Editing a nanobody against an XRE-family helix-turn-helix protein

The target, a transcriptional regulator from Granulicella (possibly just one domain of it): MNDLRKRNSHAKPHQDVSTRFGQRIKELRTQRNLTQVGMAREFGINRSYISQLERGRKSVSLNTIEILALGLKLSIAELLSGI

The starting nanobody: QVQLQESGGGLVQPGGSLRLSCTASESDFIIYAIGWYRQISGKERELVARIIIVGNRTDYSDSVKGRFTITRDNTKNTVYLQMNSLKRGDTAVYYCNAVGFDDSGLTDIWGQGTQVTVSS

Folding the sequences together gives this model.
Amino acid sequence: MNDLRKRNSHAKPHQDVSTRFGQRIKELRTQRNLTQVGMAREFGINRSYISQLERGRKSVSLNTIEILALGLKLSIAELLSGI
Amino acid sequence: QVQLQESGGGLVQPGGSLRLSCTASESDFIIYAIGWYRQISGKERELVARIIIVGNRTDYSDSVKGRFTITRDNTKNTVYLQMNSLKRGDTAVYYCNAVGFDDSGLTDIWGQGTQVTVSS
């Protein structure tokens, strides 16, 4: 069995950074049992923005990354890990 | 673009109370801090009270501590300033302010201001 050749159904090779970042944010949010609405309320971010971000539709600023890291209780380095 | 809608100002006697509200419109603007500044006639705007959204931390100027309380209803994107034990020196135009960012960078958004007059 070629275990190393199977792909995660949630990842695609050659995805752009915005898509990979969005997937990372969705993973971190769901691990914490946060809905998009709950995250919006706690982070001061519009829910529609979170939805678009998770689908790779947003280019985020360093300020946005910091707000996300603070709300998720991560360092910026840990937030960006594996991207 | 985010807009701030303020209400609740008016005329009140010394020792009285007022409650201001400020609602931020739905937008892609990410709010870092939201609160109230005031401008006493002839002076520059000064901080009254604010909430830093992540962590729900509050800051108050020394002149209002113990008398004013800022709270947030995150289900309505609204902040309230409860002003108790009002003094003549609290007479000012009160401005809602949101500090945050969008694709263009960090910026302040200001409400139009509401007059609070403390007079007998």

Numbering runs sequentially along each chain, with no antibody scheme. All the structures and outcomes here came from computer prediction, and none was measured in a lab.

The site on the target combined an apolar patch (Phe43, Ile45, Ile67, Leu70) with exposed loop backbone and polar side chains. The nanobody's CDR1 ran along the target's Gly44 to Asn46 loop and reached Tyr49 and Lys58. CDR2 lay against Phe43 and Leu70, CDR3 against Asn63, Thr64 and Ile67, and framework residues against Arg41. Each mutant was built on the best design so far, the template, and compared with it.

The first mutant, F101R in CDR3, made the modelled interaction much weaker. The binder's Phe101 had rested on the target's Asn63, Thr64 and Ile67, and with arginine there the complex could not be placed reliably. A flexible, charged side chain was probably a poor substitute for a flat ring on that partly apolar surface.

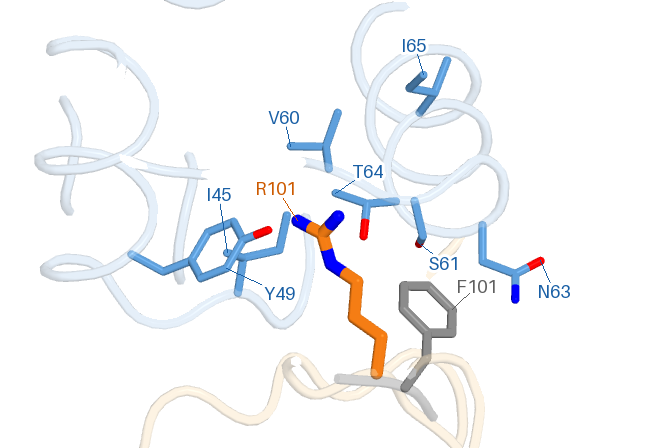
F101R laid onto the template's pose near the target's Asn63 and Thr64, with the old side chain gray, the new one orange and target residues blue. Each close-up shows one of several predicted models, with close polar atoms joined by dashes; the description keeps to bonds found in a majority of the models.

V99N, also in CDR3, scored above the template. Neither valine nor asparagine touched the target consistently, so the contacts did not explain the gain, though an effect on the loop's shape was possible. Asn99 was carried forward.

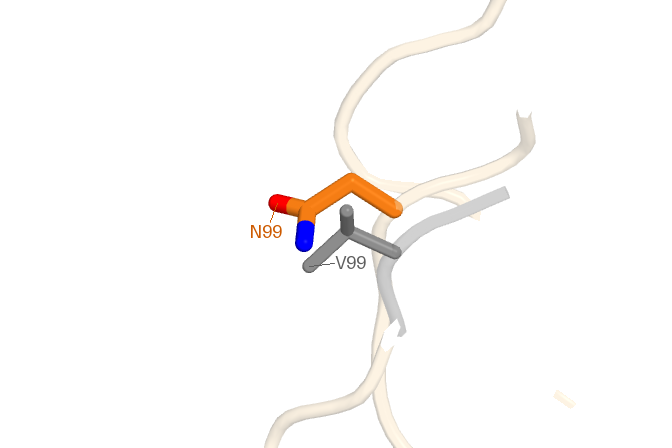
V99N, with no target residue close enough to be drawn.

I31G in CDR1 was predicted to weaken binding greatly. The binder's Ile31 had made a backbone-to-backbone hydrogen bond with the target's Gly44, and the mutant had no dependable pose. Glycine can form the same bond, so the likelier problem was that removing a branched side chain loosened the loop presenting it.

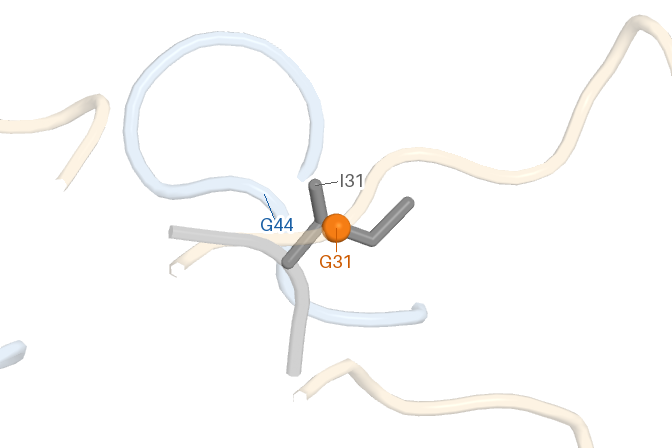
I31G beside the target's Gly44.

With S27N, predicted binding was far weaker. Ser27 in CDR1 had only grazed the target's Asn46, yet the mutant's placement became uncertain. So light a contact did not account for the loss, although the larger side chain may have disturbed the loop.

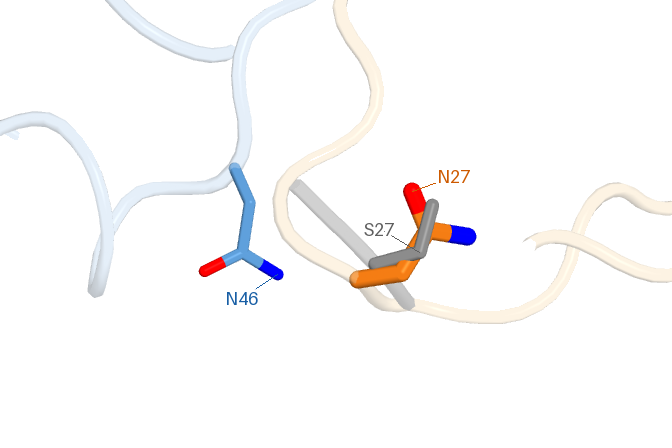
S27N beside the target's Asn46.

G55L in CDR2 made the modelled interaction stronger. Gly55 had made no lasting contact, whereas leucine brushed the target's Leu70, and the neighbouring binder residue Val54 gained contact with the target's Ile67. The edit seemed to extend coverage of the apolar patch, and Leu55 joined Asn99 in the template.

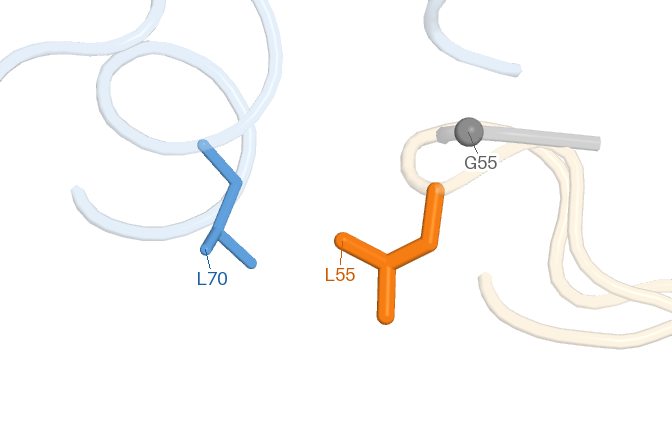
G55L beside the target's Leu70.

D28G in CDR1 scored far below the template. Asp28 had leaned on the target's Tyr49 and formed a salt bridge with its Lys58, and the glycine mutant had no well-defined docking position. Glycine offers neither charge nor side-chain surface and adds flexibility, any of which could have mattered.

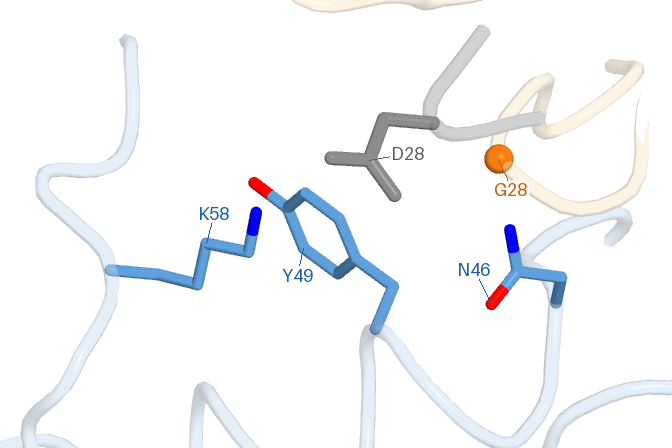
D28G laid onto the template's pose near the target's Asn46, Tyr49 and Lys58.

The combination of S27H, I30Q and F101T was greatly inferior by the score. In this template, the binder's Ser27 had a hydrogen bond to the target's Asn46 involving backbone, Ile30 nestled against Ile45, Tyr49, Thr64 and Ile67, and Phe101 covered Asn63, Thr64 and Ile67. No trustworthy pose remained. Making two apolar side chains more polar was a plausible cause, but the edits could not be judged separately.

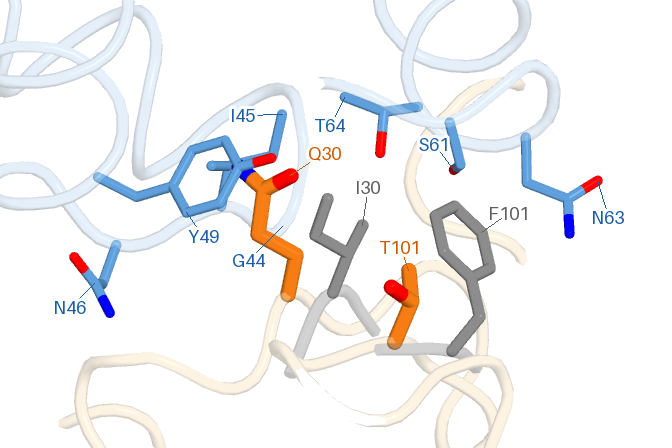
I30Q and F101T laid onto the template's pose near the target's Ile45, Tyr49, Asn63 and Thr64.

E26K reversed a charge in CDR1 and was predicted to weaken binding sharply. Glu26 had by then only a glancing contact with the target's Asn46, but the lysine mutant could not be docked with confidence. That contact explained little. Positive charge may have been unwelcome on a loop approaching the target's Lys58.

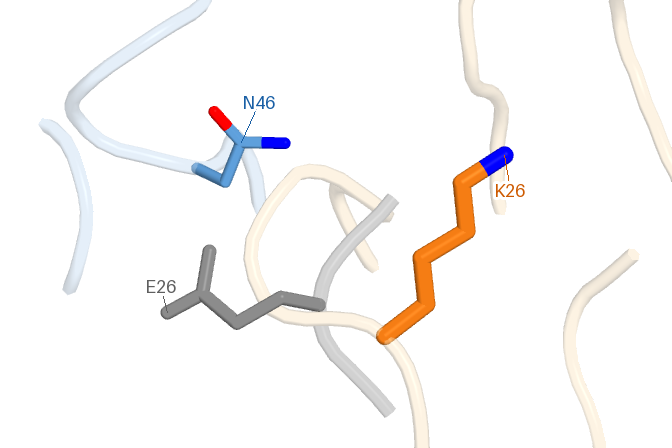
E26K laid onto the template's pose near the target's Asn46.

With F29Y, I53N and F101V together, the modelled interaction got much weaker. The binder's residue 29 traded a faint touch on the target's Gly44 for one on Asn46. Ile53 had sat against Phe43 and Gly44, while asparagine merely skimmed those and Glu42. Val101 kept the same partners as phenylalanine. Elsewhere, the binder's Asp28 lost Tyr49, Ile30 lost Ile67, and Ile31 lost its bond to Gly44. This suggested that CDR1 had shifted, though no single edit could be blamed.

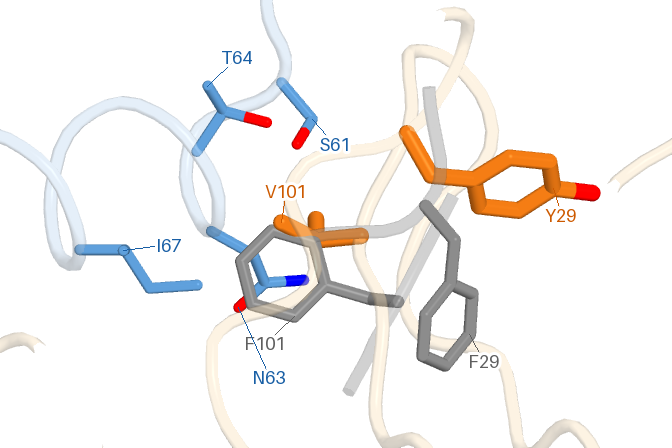
F101V and F29Y, with the target's Ser61, Asn63, Thr64 and Ile67.

Predicted binding was stronger with D28W, F29D and L106K. Trp28 gave up the aspartate's contacts with the target's Tyr49 and Lys58 and made a hydrogen bond to Asn46 involving backbone. Where Phe29 had just brushed Gly44, Asp29 formed a backbone-to-backbone bond with Asn46 and lay against Tyr49. In CDR3, Lys106 lightly touched Asn63, whereas leucine had made no regular contact.

The effects spread further. The binder's Asp103 took over the salt bridge to Lys58 and Leu55 settled onto Leu70, while Ile30 lost Tyr49, Ile53 lost Phe43 and Phe101 lost Thr64. Closer pairing of CDR1 with the target's loop may have outweighed those losses, but the credit belonged to the set, and all three edits entered the template. Aspartate at 28 was evidently replaceable in this context.

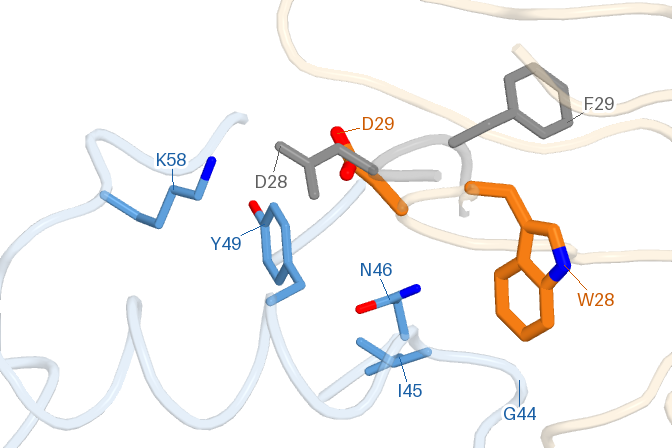
D28W and F29D, with the target's Gly44, Ile45, Asn46, Tyr49 and Lys58.

D103G in CDR3 scored about level with the template and was not kept. The salt bridge from the binder's Asp103 to the target's Lys58 disappeared, and glycine made no stable contact in its place. The pairing apparently added little, as is common for salt bridges that compete with water.

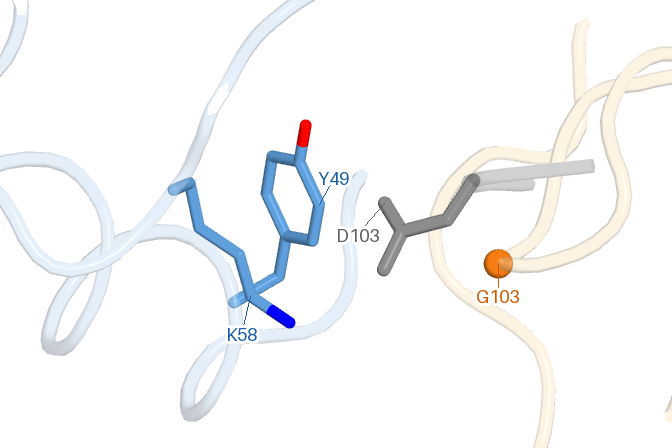
D103G near the target's Tyr49 and Lys58.

A mutant carrying S27N, I30L and F101N was far inferior by the score. The binder's residue 27 stayed off the target either way, and Leu30 retained the isoleucine's contacts with Ile45, Thr64 and Ile67. Phe101 had pressed on Asn63 and Ile67, but asparagine only grazed Ser61, Asn63 and Thr64, and Asp103 lost its salt bridge. Uncovering Ile67 may have hurt, but S27N had already been damaging alone in an earlier template, so the cause remained open.

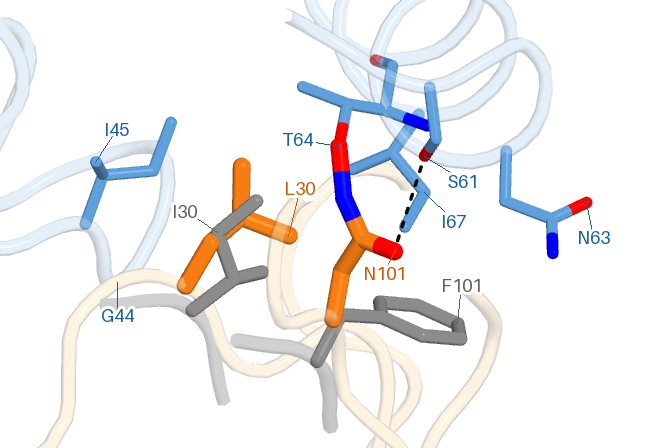
I30L and F101N, with the target's Ile45, Asn63, Thr64 and Ile67 among the residues drawn.

I31L, V54N and L55Y together weakened the modelled interaction greatly. The binder's Leu31 kept the backbone bond to the target's Gly44, and Tyr55 stayed on Leu70. Asn54 held the valine's contacts with Ile67 and Leu70 but lost Phe43, while Trp28 lost its bond to Asn46. An amide against apolar side chains gives up water without gaining partners, which made V54N a suspect, although it was not tested alone.

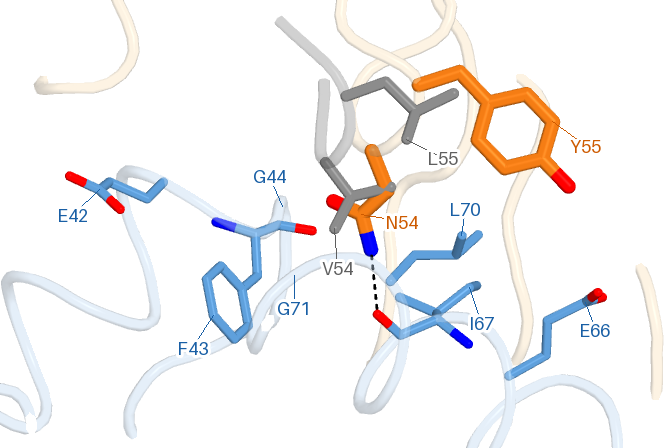
V54N and L55Y, with the target's Phe43, Ile67 and Leu70 among the residues drawn.

L55P scored below the template. Proline lost the leucine's contact with the target's Leu70, and the binder's Val54 lost Ile67, although Ile53 regained Phe43. This roughly undid what G55L had brought, supporting the idea that position 55 benefited from enough reach to meet Leu70.

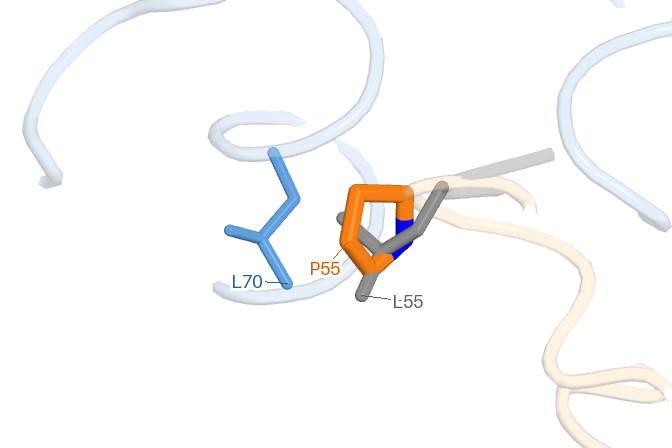
L55P beside the target's Leu70.

For S27N, D29N and I30Q, all in CDR1, predicted binding was much weaker. Ser27 had no persistent contact, but Asp29 had engaged the target's Asn46 and Tyr49, and Ile30 had sat on Ile45, Thr64 and Ile67. The mutant yielded no reliable pose. A polar glutamine probably suited that apolar spot badly, but S27N again clouded the interpretation.

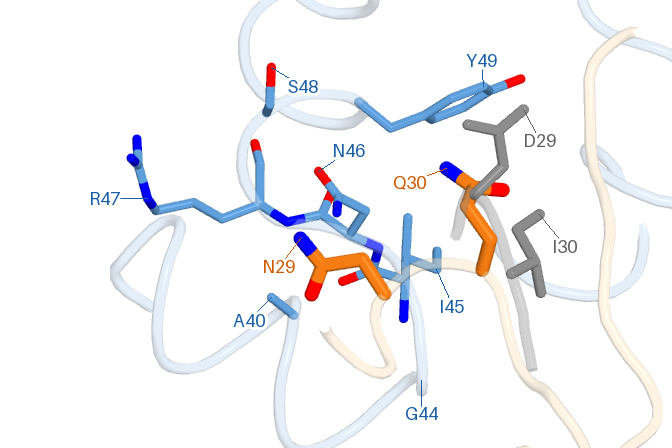
I30Q and D29N laid onto the template's pose near the target's Gly44, Ile45, Asn46 and Tyr49.

V54P in CDR2 was predicted to weaken binding by a wide margin. Proline still met the target's Ile67 and Leu70 but lost the valine's contact with Phe43, which the binder's Ile53 picked up. Proline restricts the backbone and lacks an amide hydrogen, so it may have bent the loop out of a close fit.

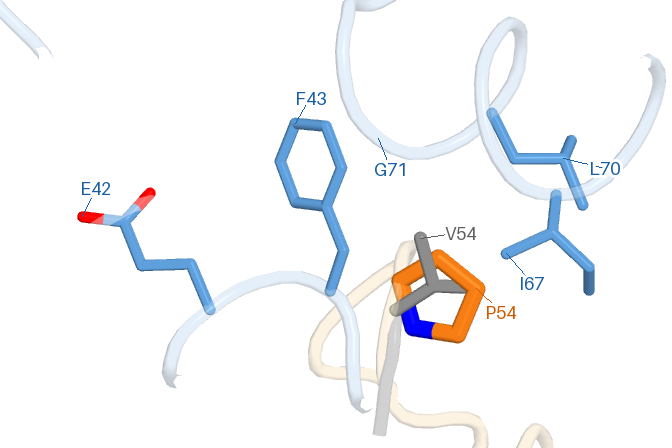
V54P, with the target's Glu42, Phe43, Ile67, Leu70 and Gly71.

V54F also scored far below the template. Phenylalanine kept the contacts with the target's Phe43, Ile67 and Leu70, and the binder's Ile53 gained Phe43, but Trp28 lost its bond to Asn46. The bulky ring may have nudged the whole nanobody. Together with the asparagine and proline mutants, this suggested that position 54 needed valine's size and shape as well as its apolar character.

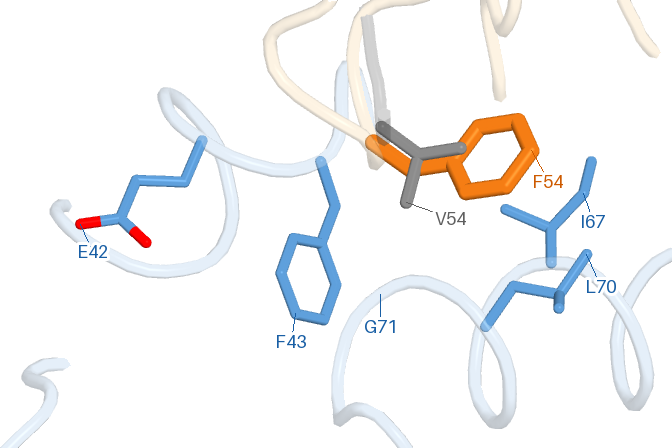
V54F, with the target's Glu42, Phe43, Ile67, Leu70 and Gly71.

The best design overall carried D28W, F29D, G55L, V99N and L106K. It scored far above the starting nanobody and had a confidently predicted interface: QVQLQESGGGLVQPGGSLRLSCTASESWDIIYAIGWYRQISGKERELVARIIIVLNRTDYSDSVKGRFTITRDNTKNTVYLQMNSLKRGDTAVYYCNANGFDDSGKTDIWGQGTQVTVSS

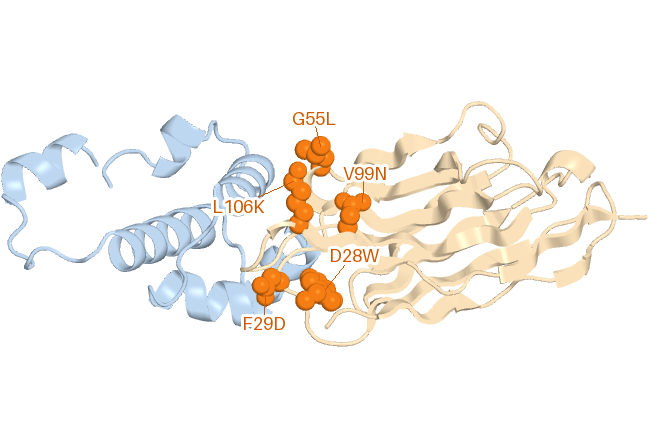
The whole final complex, with the target pale blue, the binder pale orange and side chains that differ from the start as orange spheres.

For this target, the predictions favored a closely fitted apolar surface beside a hydrogen-bonded loop. On the binder, that meant branched Ile30 against the target's Ile45, Thr64 and Ile67, compact Val54 against Phe43, Ile67 and Leu70, longer Leu55 reaching Leu70, and aromatic Phe101 over Asn63 and Ile67. Along the target's loop, they favored Ile31 pairing with Gly44, and Trp28 and Asp29 bonding to Asn46, the latter two supported only as a set with Lys106. The binder's Tyr32 on Ile67 and its framework Arg72, Asn74 and Thr75 on Arg41 also contributed contacts but were never varied. Asn99 helped without steady contact, while the Asp103 salt bridge to Lys58 looked dispensable.

The predictions argued against glycine at binder positions 28 or 31, lysine at 26, asparagine at 27, arginine at 101, proline at 54 or 55, and a large ring at 54. Polar replacements at 30, 53 and 54, and smaller residues at 101, also looked unfavorable, though that evidence came only from combined edits.